# Reshaping a minibinder against chorismate lyase

The starting design was an 85-residue helical minibinder set against a chorismate lyase from Gammaproteobacteria. All structures and binding effects described here were computed, and none was measured.

Target: MTPKRQTNWQLYTNDNNVLSSSMISWVQEDESLIKRLSKKYGSITLEVLSEKICMHSDKEISKLQLEGNLRKIFLSADRKVVFAESFFSEYVIKKFTKFSALGSEALGKYLFSLKEIAKIRTFISKYEYENKVYTGRKCIYSISGELFSVIEVFLFNE

Starting design: SSSSSSSGSLSKKRKKLIEELRDLQDLFPDDMQDYVINMIDLLKKGGKGDAEVKAILEKIIVEMEEESPYFIPQIEKVRKAVRKL

Structure prediction before any mutation:
């Protein structure tokens, strides 16, 4: 069972959001999410729910459907704390083959090792998980002129 | 006549259909999940909302036949259920 998105994505800006100051800090996080989670919760484990090459659409990446690696994971401490969904198109994979199969390795580890990555836009939405509502963020990244997306659902409200 | 109003009391048929759409939502690419979210909201409203759900389902089927036909049988099941509302 994975978190389910309840609302359309809204562009995140500093001027018009309804998030608490704590959640704003998480949505704005530009450094390793796993490192920050480890400080909060202790040891973090990564569970790969699925990772497969498939056709995917994301209007922020391309007007067309693209083939690529669609990856879904949980990050857990004593309980699940983040659900993440990422998509790396075939064009990203051609330039960086590691993105074709990350396996049990954390995406953040590779993102911070690559100096040409830039965050382009951030969106927010509401997700439901186990009858509770949580904040999700969707970040669009650029690497060497190619776009990819990372969705993270924060399974906590503080 | 139009289906039930947008009250807090949804028919059993309509609740089941909404649950089926939520179960299917994970199969859609994130961009296409907006269609599912919008259809659920429209089904809760009823009336003209049901007609718009039918239109959205037709758009999904056409789009999937051209690009990615993997989920057409599941969408056709929902389309048939909406016609019976």
């Amino acid at each position: 069972m994975t978190p389910k998105r309840q609302t359309n994505w809204q562009l995140y800006t500093n001027d018009n959001n309804v998030l608490s100051s704590s959640m704003i800090s998480w949505v704005q996080e530009d450094e390793s999410l796993i490192k920050r989670l480890s400080k909060k919760y202790g040891s973090i484990t990564l569970e790969v729910l699925s990772e497969k090459i498939c056709m995917h659409s994301d209007k922020e990446i391309s007007k067309l459907q693209l083939e690529g690696n669609l990856r879904k994971i949980f990050l857990s401490a004593d309980r699940k704390v983040v659900f993440a969904e990422s998509f790396f198109s075939e064009y990203v994979i051609k330039k960086f083959t590691k993105f074709s199969a990350l396996g049990s390795e954390a995406l953040g580890k590779y993102l911070f090792s690559l100096k040409e990555i830039a965050k382009i836009r951030t969106f927010i939405s509401k997700y439901e998980y186990e009858n509770k509502v949580y904040t999700g963020r969707k970040c669009i990244y650029s690497i060497s002129g190619e776009l990819f997306s990372v969705i993270e659902v924060f399974l906590f409200n503080e | 006549s139009s289906s039930s109003s947008s009250s807090g009391s949804l028919s059993k048929k309509r609740k089941k259909l909404i649950e089926e759409l939520r179960d299917l939502q994970d199969l859609f690419p994130d961009d296409m999940q907006d269609y599912v979210i919008n259809m659920i909201d429209l089904l809760k409203k009823g009336g003209k909302g049901d007609a718009e759900v039918k239109a959205i389902l037709e758009k999904i089927i056409v789009e999937m036949e051209e690009e990615s036909p993997y989920f057409i049988p599941q969408i056709e099941k929902v389309r048939k259920a909406v016609r019976k509302l």

The binder's first two helices lay along the target's N-terminal loop, from T2 to W9. Binder residues P29 and D31 met a second target stretch, H56 to K59, while E67 on the third helix rested against target Q65. Each trial made replacements in the parent, the best design up to that point.

## Along the target's N-terminal loop

The first trial was D26N. Binder D26 had a hydrogen bond to target T2 and a salt bridge to K4. The variant was predicted to associate about as readily as the parent, which was retained. Asparagine kept the T2 bond and traded the salt bridge for a hydrogen bond to the backbone of target P3, which may have compensated.

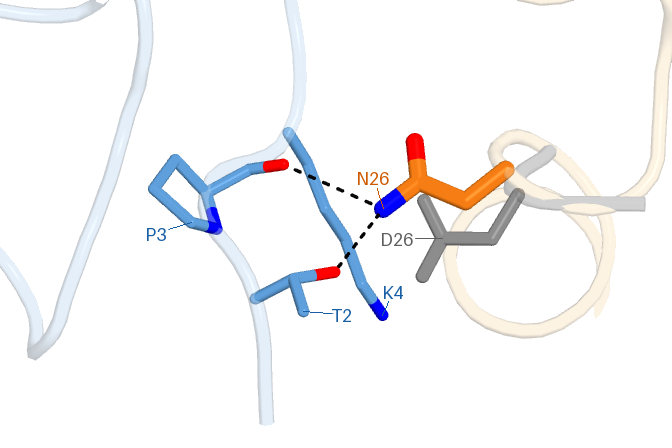
D26N beside target T2, P3 and K4, with the old side chain gray, the new one orange and target residues blue. Here and below, any dashes link polar atoms that lie close in one sampled model; only those that persist from model to model count as bonds in the text.

Next came R22E with I37L. Binder R22 lay against target K4 and made a backbone hydrogen bond with it, while I37 packed on target R5, Q6 and T7. With both replaced, the binder was modelled to bind far more loosely, and the pair was dropped. No reliable bound arrangement emerged, and the loss could not be assigned to either replacement.

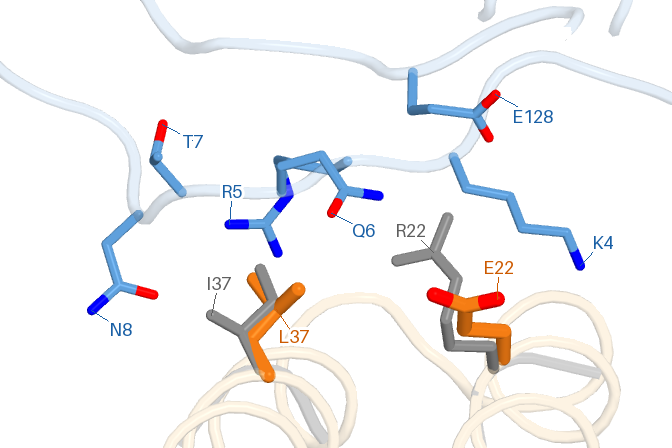
I37L and R22E with target K4 to N8 and E128.

D30Q altered the start of the second helix. Binder D30 formed salt bridges with target R5 and K138 and touched W9 and I151, but sat near the like charge of target D58. Predicted binding was far better, and the variant became the parent. Glutamine hydrogen-bonded to target R5, W9 and E85 and packed on H56, D58 and I151, while binder residues 30 and 31 both formed backbone bonds with target S57. A longer, neutral amide probably eased the repulsion and could donate hydrogen bonds as well as accept them.

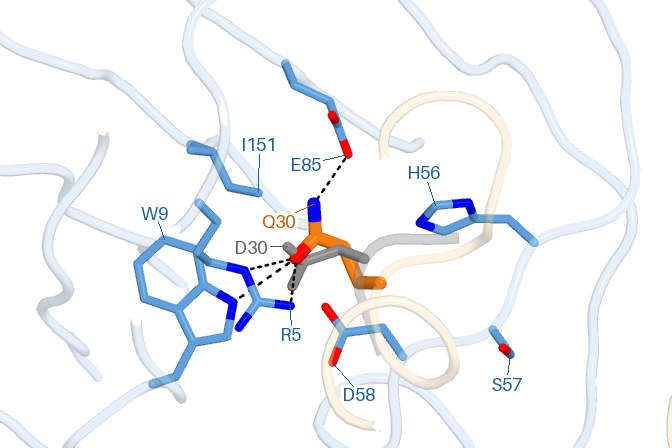
D30Q among target R5, W9, H56, S57, D58, E85 and I151.

I37W put a large aromatic ring where the binder's isoleucine lay on target R5, Q6 and T7. This variant was expected to associate far less readily and was discarded. Its placement on the target became uncertain, perhaps because the ring was too bulky to fit against the loop.

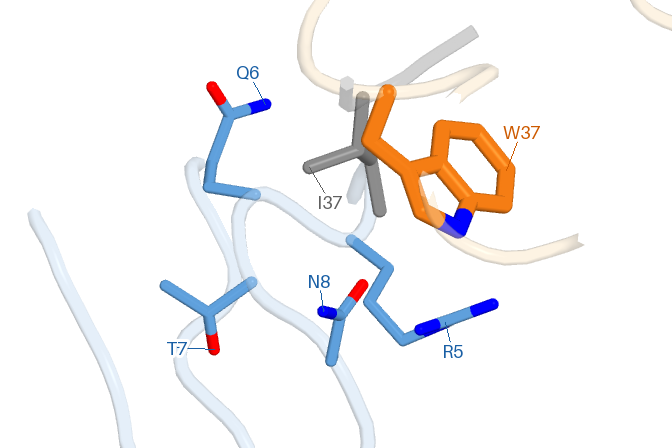
I37W beside target R5, Q6, T7 and N8.

## The binder's third helix and C-terminus

I56E, in the third helix, was paired with L85F at the C-terminus. Neither binder residue had a lasting contact with the target. The resulting design was predicted to bind more tightly and became the parent. The new side chains also stayed clear of the target, but binder S68 now hydrogen-bonded to target Q65, and Y70 packed on M55 and Q65. Binder E67 left Q65, and R22 lost its backbone bond to K4. The effect was presumably indirect, through a shift in how the binder sat.

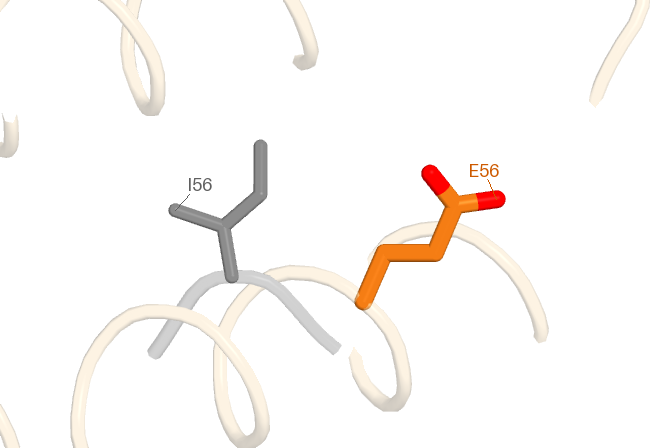
I56E, with the old binder laid onto the new pose and no target residue close enough to draw.

F85L then restored the binder's original last residue, in place of a phenylalanine that made no steady target contact. Computed binding was comparable, so the parent kept F85. Leucine made no contact either, and the result suggested that I56E had supplied most of the previous gain.

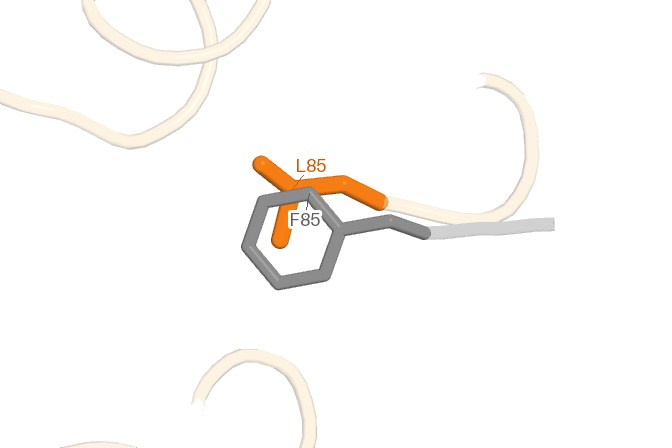
F85L, with no target residue close enough to draw.

## The second helix and its surroundings

Q30A removed the binder amide that bonded to target R5, W9 and E85 and packed on I151. The variant was modelled to associate far less readily and was rejected. Alanine retained only the backbone bond to R5, and binder R22 regained its bond to K4. Removing the charge at position 30 was evidently not enough: the glutamine's own contacts appeared to matter.

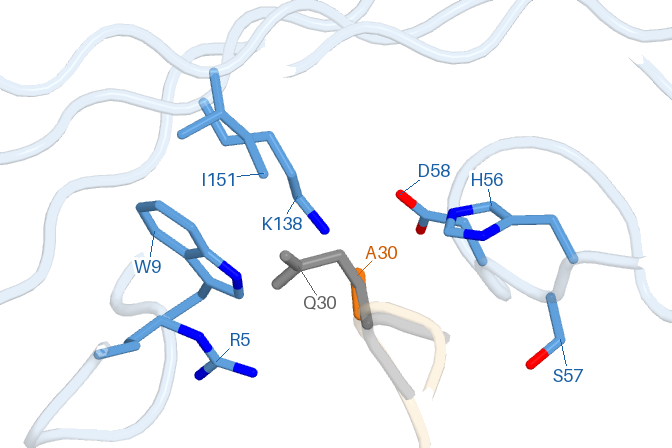
Q30A among target R5, W9, H56, S57, D58, K138 and I151.

Y35L and L57Q changed binder residues in the second and third helices, neither in steady contact with the target. The design was predicted to bind as before, and the parent stood. Both positions remained outside the interface, and new packing of binder D34 on target N8 brought no evident benefit.

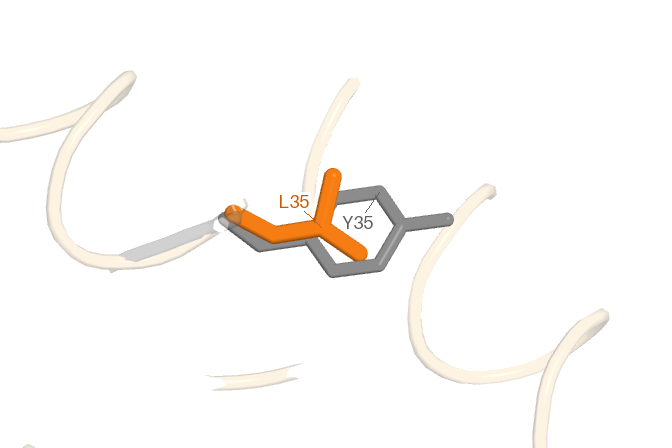
Y35L, with no target residue near enough to show.

I37L was then combined with F71L. Binder I37 rested on target R5 to T7, and F71, in the loop after the third helix, packed on target M55 and Q65. Expected binding was poorer, so neither was kept. L37 still touched the same residues, whereas L71 lost hold of the target. Binder D26 also lost its T2 bond, though R22 recovered its bond to K4. The missing aromatic contact was a plausible cause, but a poorer fit of L37 could not be excluded.

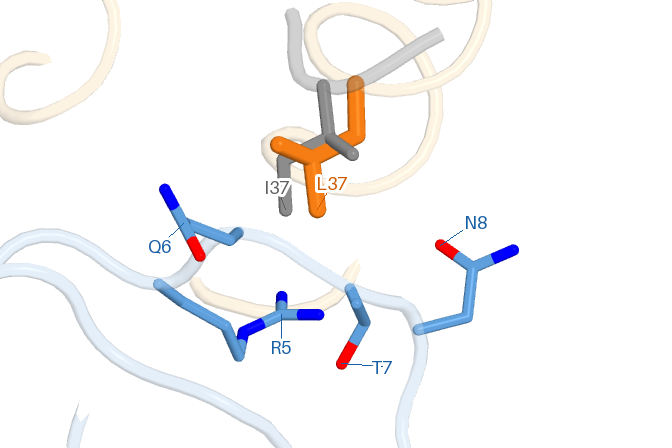
I37L against target R5, Q6, T7 and N8.

I37T placed a smaller, polar side chain at the binder position covering target R5 to T7. The variant was predicted to associate far less readily and was set aside. It had no dependable docked position. Threonine branches like isoleucine but offers less nonpolar surface, so together with I37W this suggested a need for a closely fitting hydrophobic group.

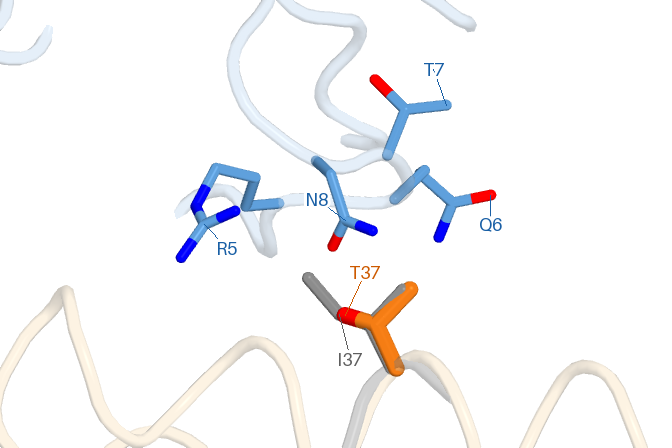
I37T, with the variant laid onto the earlier design's pose, beside target R5 to N8.

Y35L was tried again, now with K59A in the binder's third helix. Neither original residue steadily touched the target. Modelled binding stayed about as tight, leaving the parent in place. The replacements made no lasting contacts themselves, and added contacts of binder R22 with target K4 and D34 with N8 seemed to count for little.

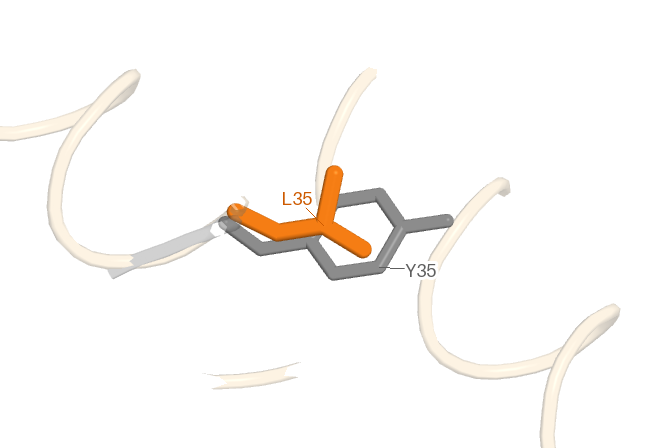
Y35L, with no target residue within drawing distance.

## The binder's N-terminus and the face toward target S57 and R5

S4L and S9K changed the binder's serine-rich tail, which had no stable contact with the target. Binding was expected to be comparable, and the parent was unchanged. Neither new side chain found a partner, probably because the tail lay outside the interface.

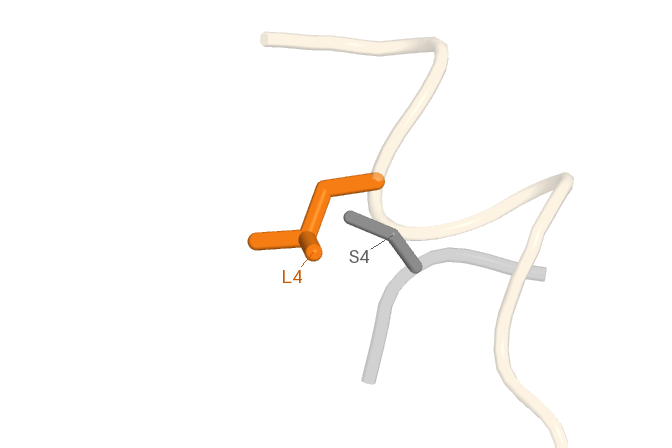
S4L, with the old binder laid onto the new pose and no target residue close enough to draw.

D31S shortened a binder residue that packed and hydrogen-bonded along target S57 to K59, forming a salt bridge with K59 but lying near the like-charged D58. The variant was computed to associate as readily as the parent, which kept D31. Serine preserved the backbone bond and packing with S57 and added a hydrogen bond to it. Relief of the repulsion may have offset the lost contacts.

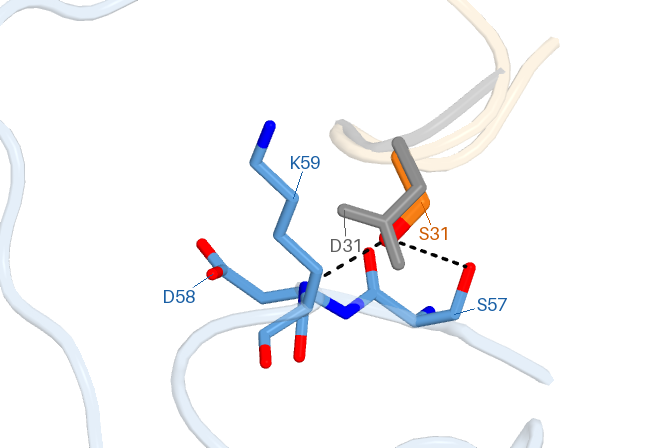
D31S beside target S57, D58 and K59.

D34A removed the binder carboxylate that formed a salt bridge with target R5. The binder was predicted to hold the target more loosely, and the replacement was dropped. Alanine only grazed R5 and N8, so the lost charge pairing was the likely cause.

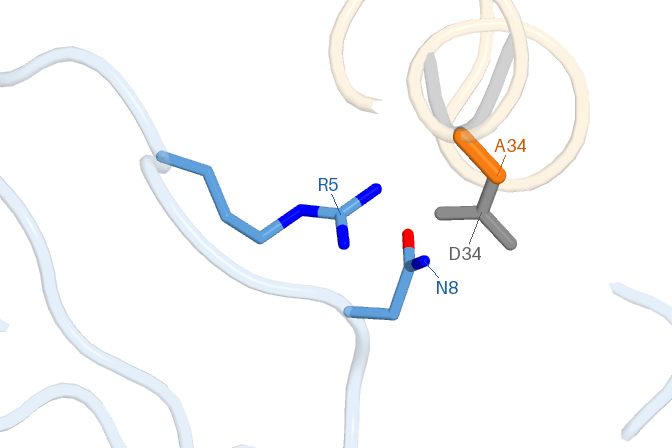
D34A beside target R5 and N8.

D34Y was combined with P69S, replacing the binder's salt-bridge partner for target R5 and a loop proline that brushed target Q65. Predicted binding was far poorer, and the parent stood. Tyrosine packed on target N8 without pairing with R5, and S69 made no steady contact. The lost salt bridge probably contributed, but the further decline could have come from either the ring's bulk or a looser loop.

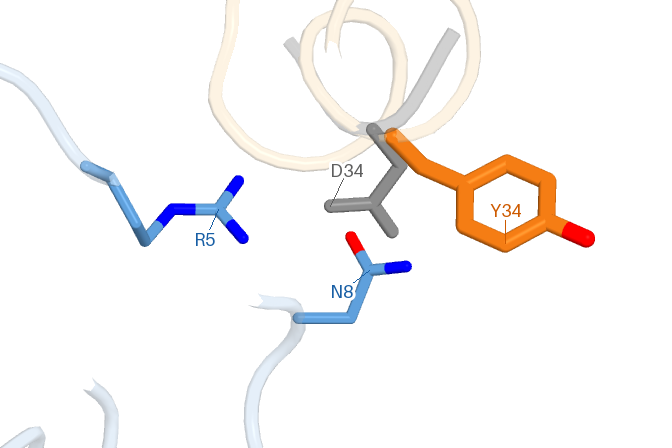
D34Y beside target R5 and N8.

D34H with F71V altered both the binder's salt bridge to target R5 and its aromatic contact with M55 and Q65. This variant was expected to associate far less readily and was not kept. No trustworthy pose was found. Weakening both sites was a plausible explanation, though their shares could not be separated.

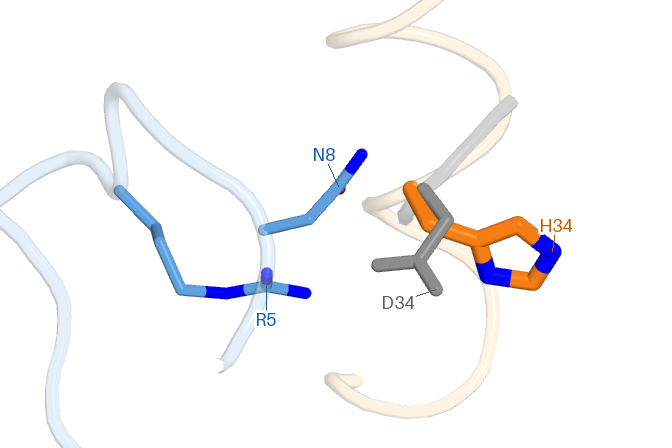
D34H beside target R5 and N8.

## What the target wants from a binder

The best design carried D30Q, I56E and L85F. It had a confidently modelled interface and was predicted to bind far better than the starting design.

Final design: SSSSSSSGSLSKKRKKLIEELRDLQDLFPQDMQDYVINMIDLLKKGGKGDAEVKAELEKIIVEMEEESPYFIPQIEKVRKAVRKF

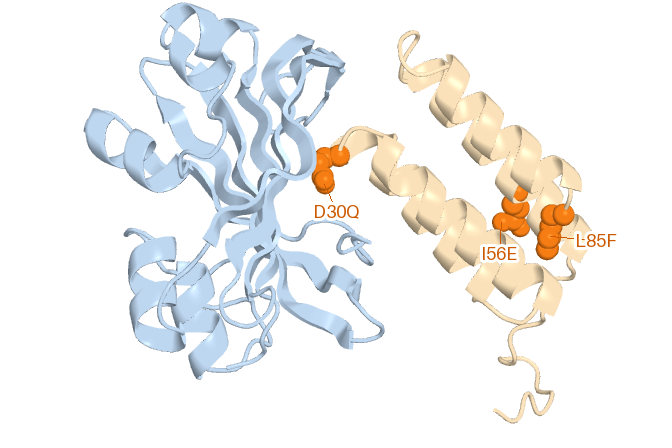
The whole final complex, with the target pale blue, the binder pale orange and side chains that differ from the start as orange spheres.

The predictions favored a binder built around target R5, with three positions of the second helix carrying the interface. Position 30 did best with glutamine, whose neutral amide reached target R5, W9 and E85. Position 34 favored aspartate, paired with R5, and position 37 favored isoleucine, lying along R5 to T7. A further patch on target M55 and Q65 was covered by binder Y70 and F71. Keeping F71 looked prudent, although it was never replaced alone, and E56 seemed to help this region indirectly.

Binder positions 26 and 31 tolerated the small neutral polar residues tried, and the tested changes at 4, 9, 35, 57, 59 and 85 made little difference. The predictions argued against aspartate or alanine at 30, losing the carboxylate at 34, and placing a much bulkier or a smaller polar side chain at 37.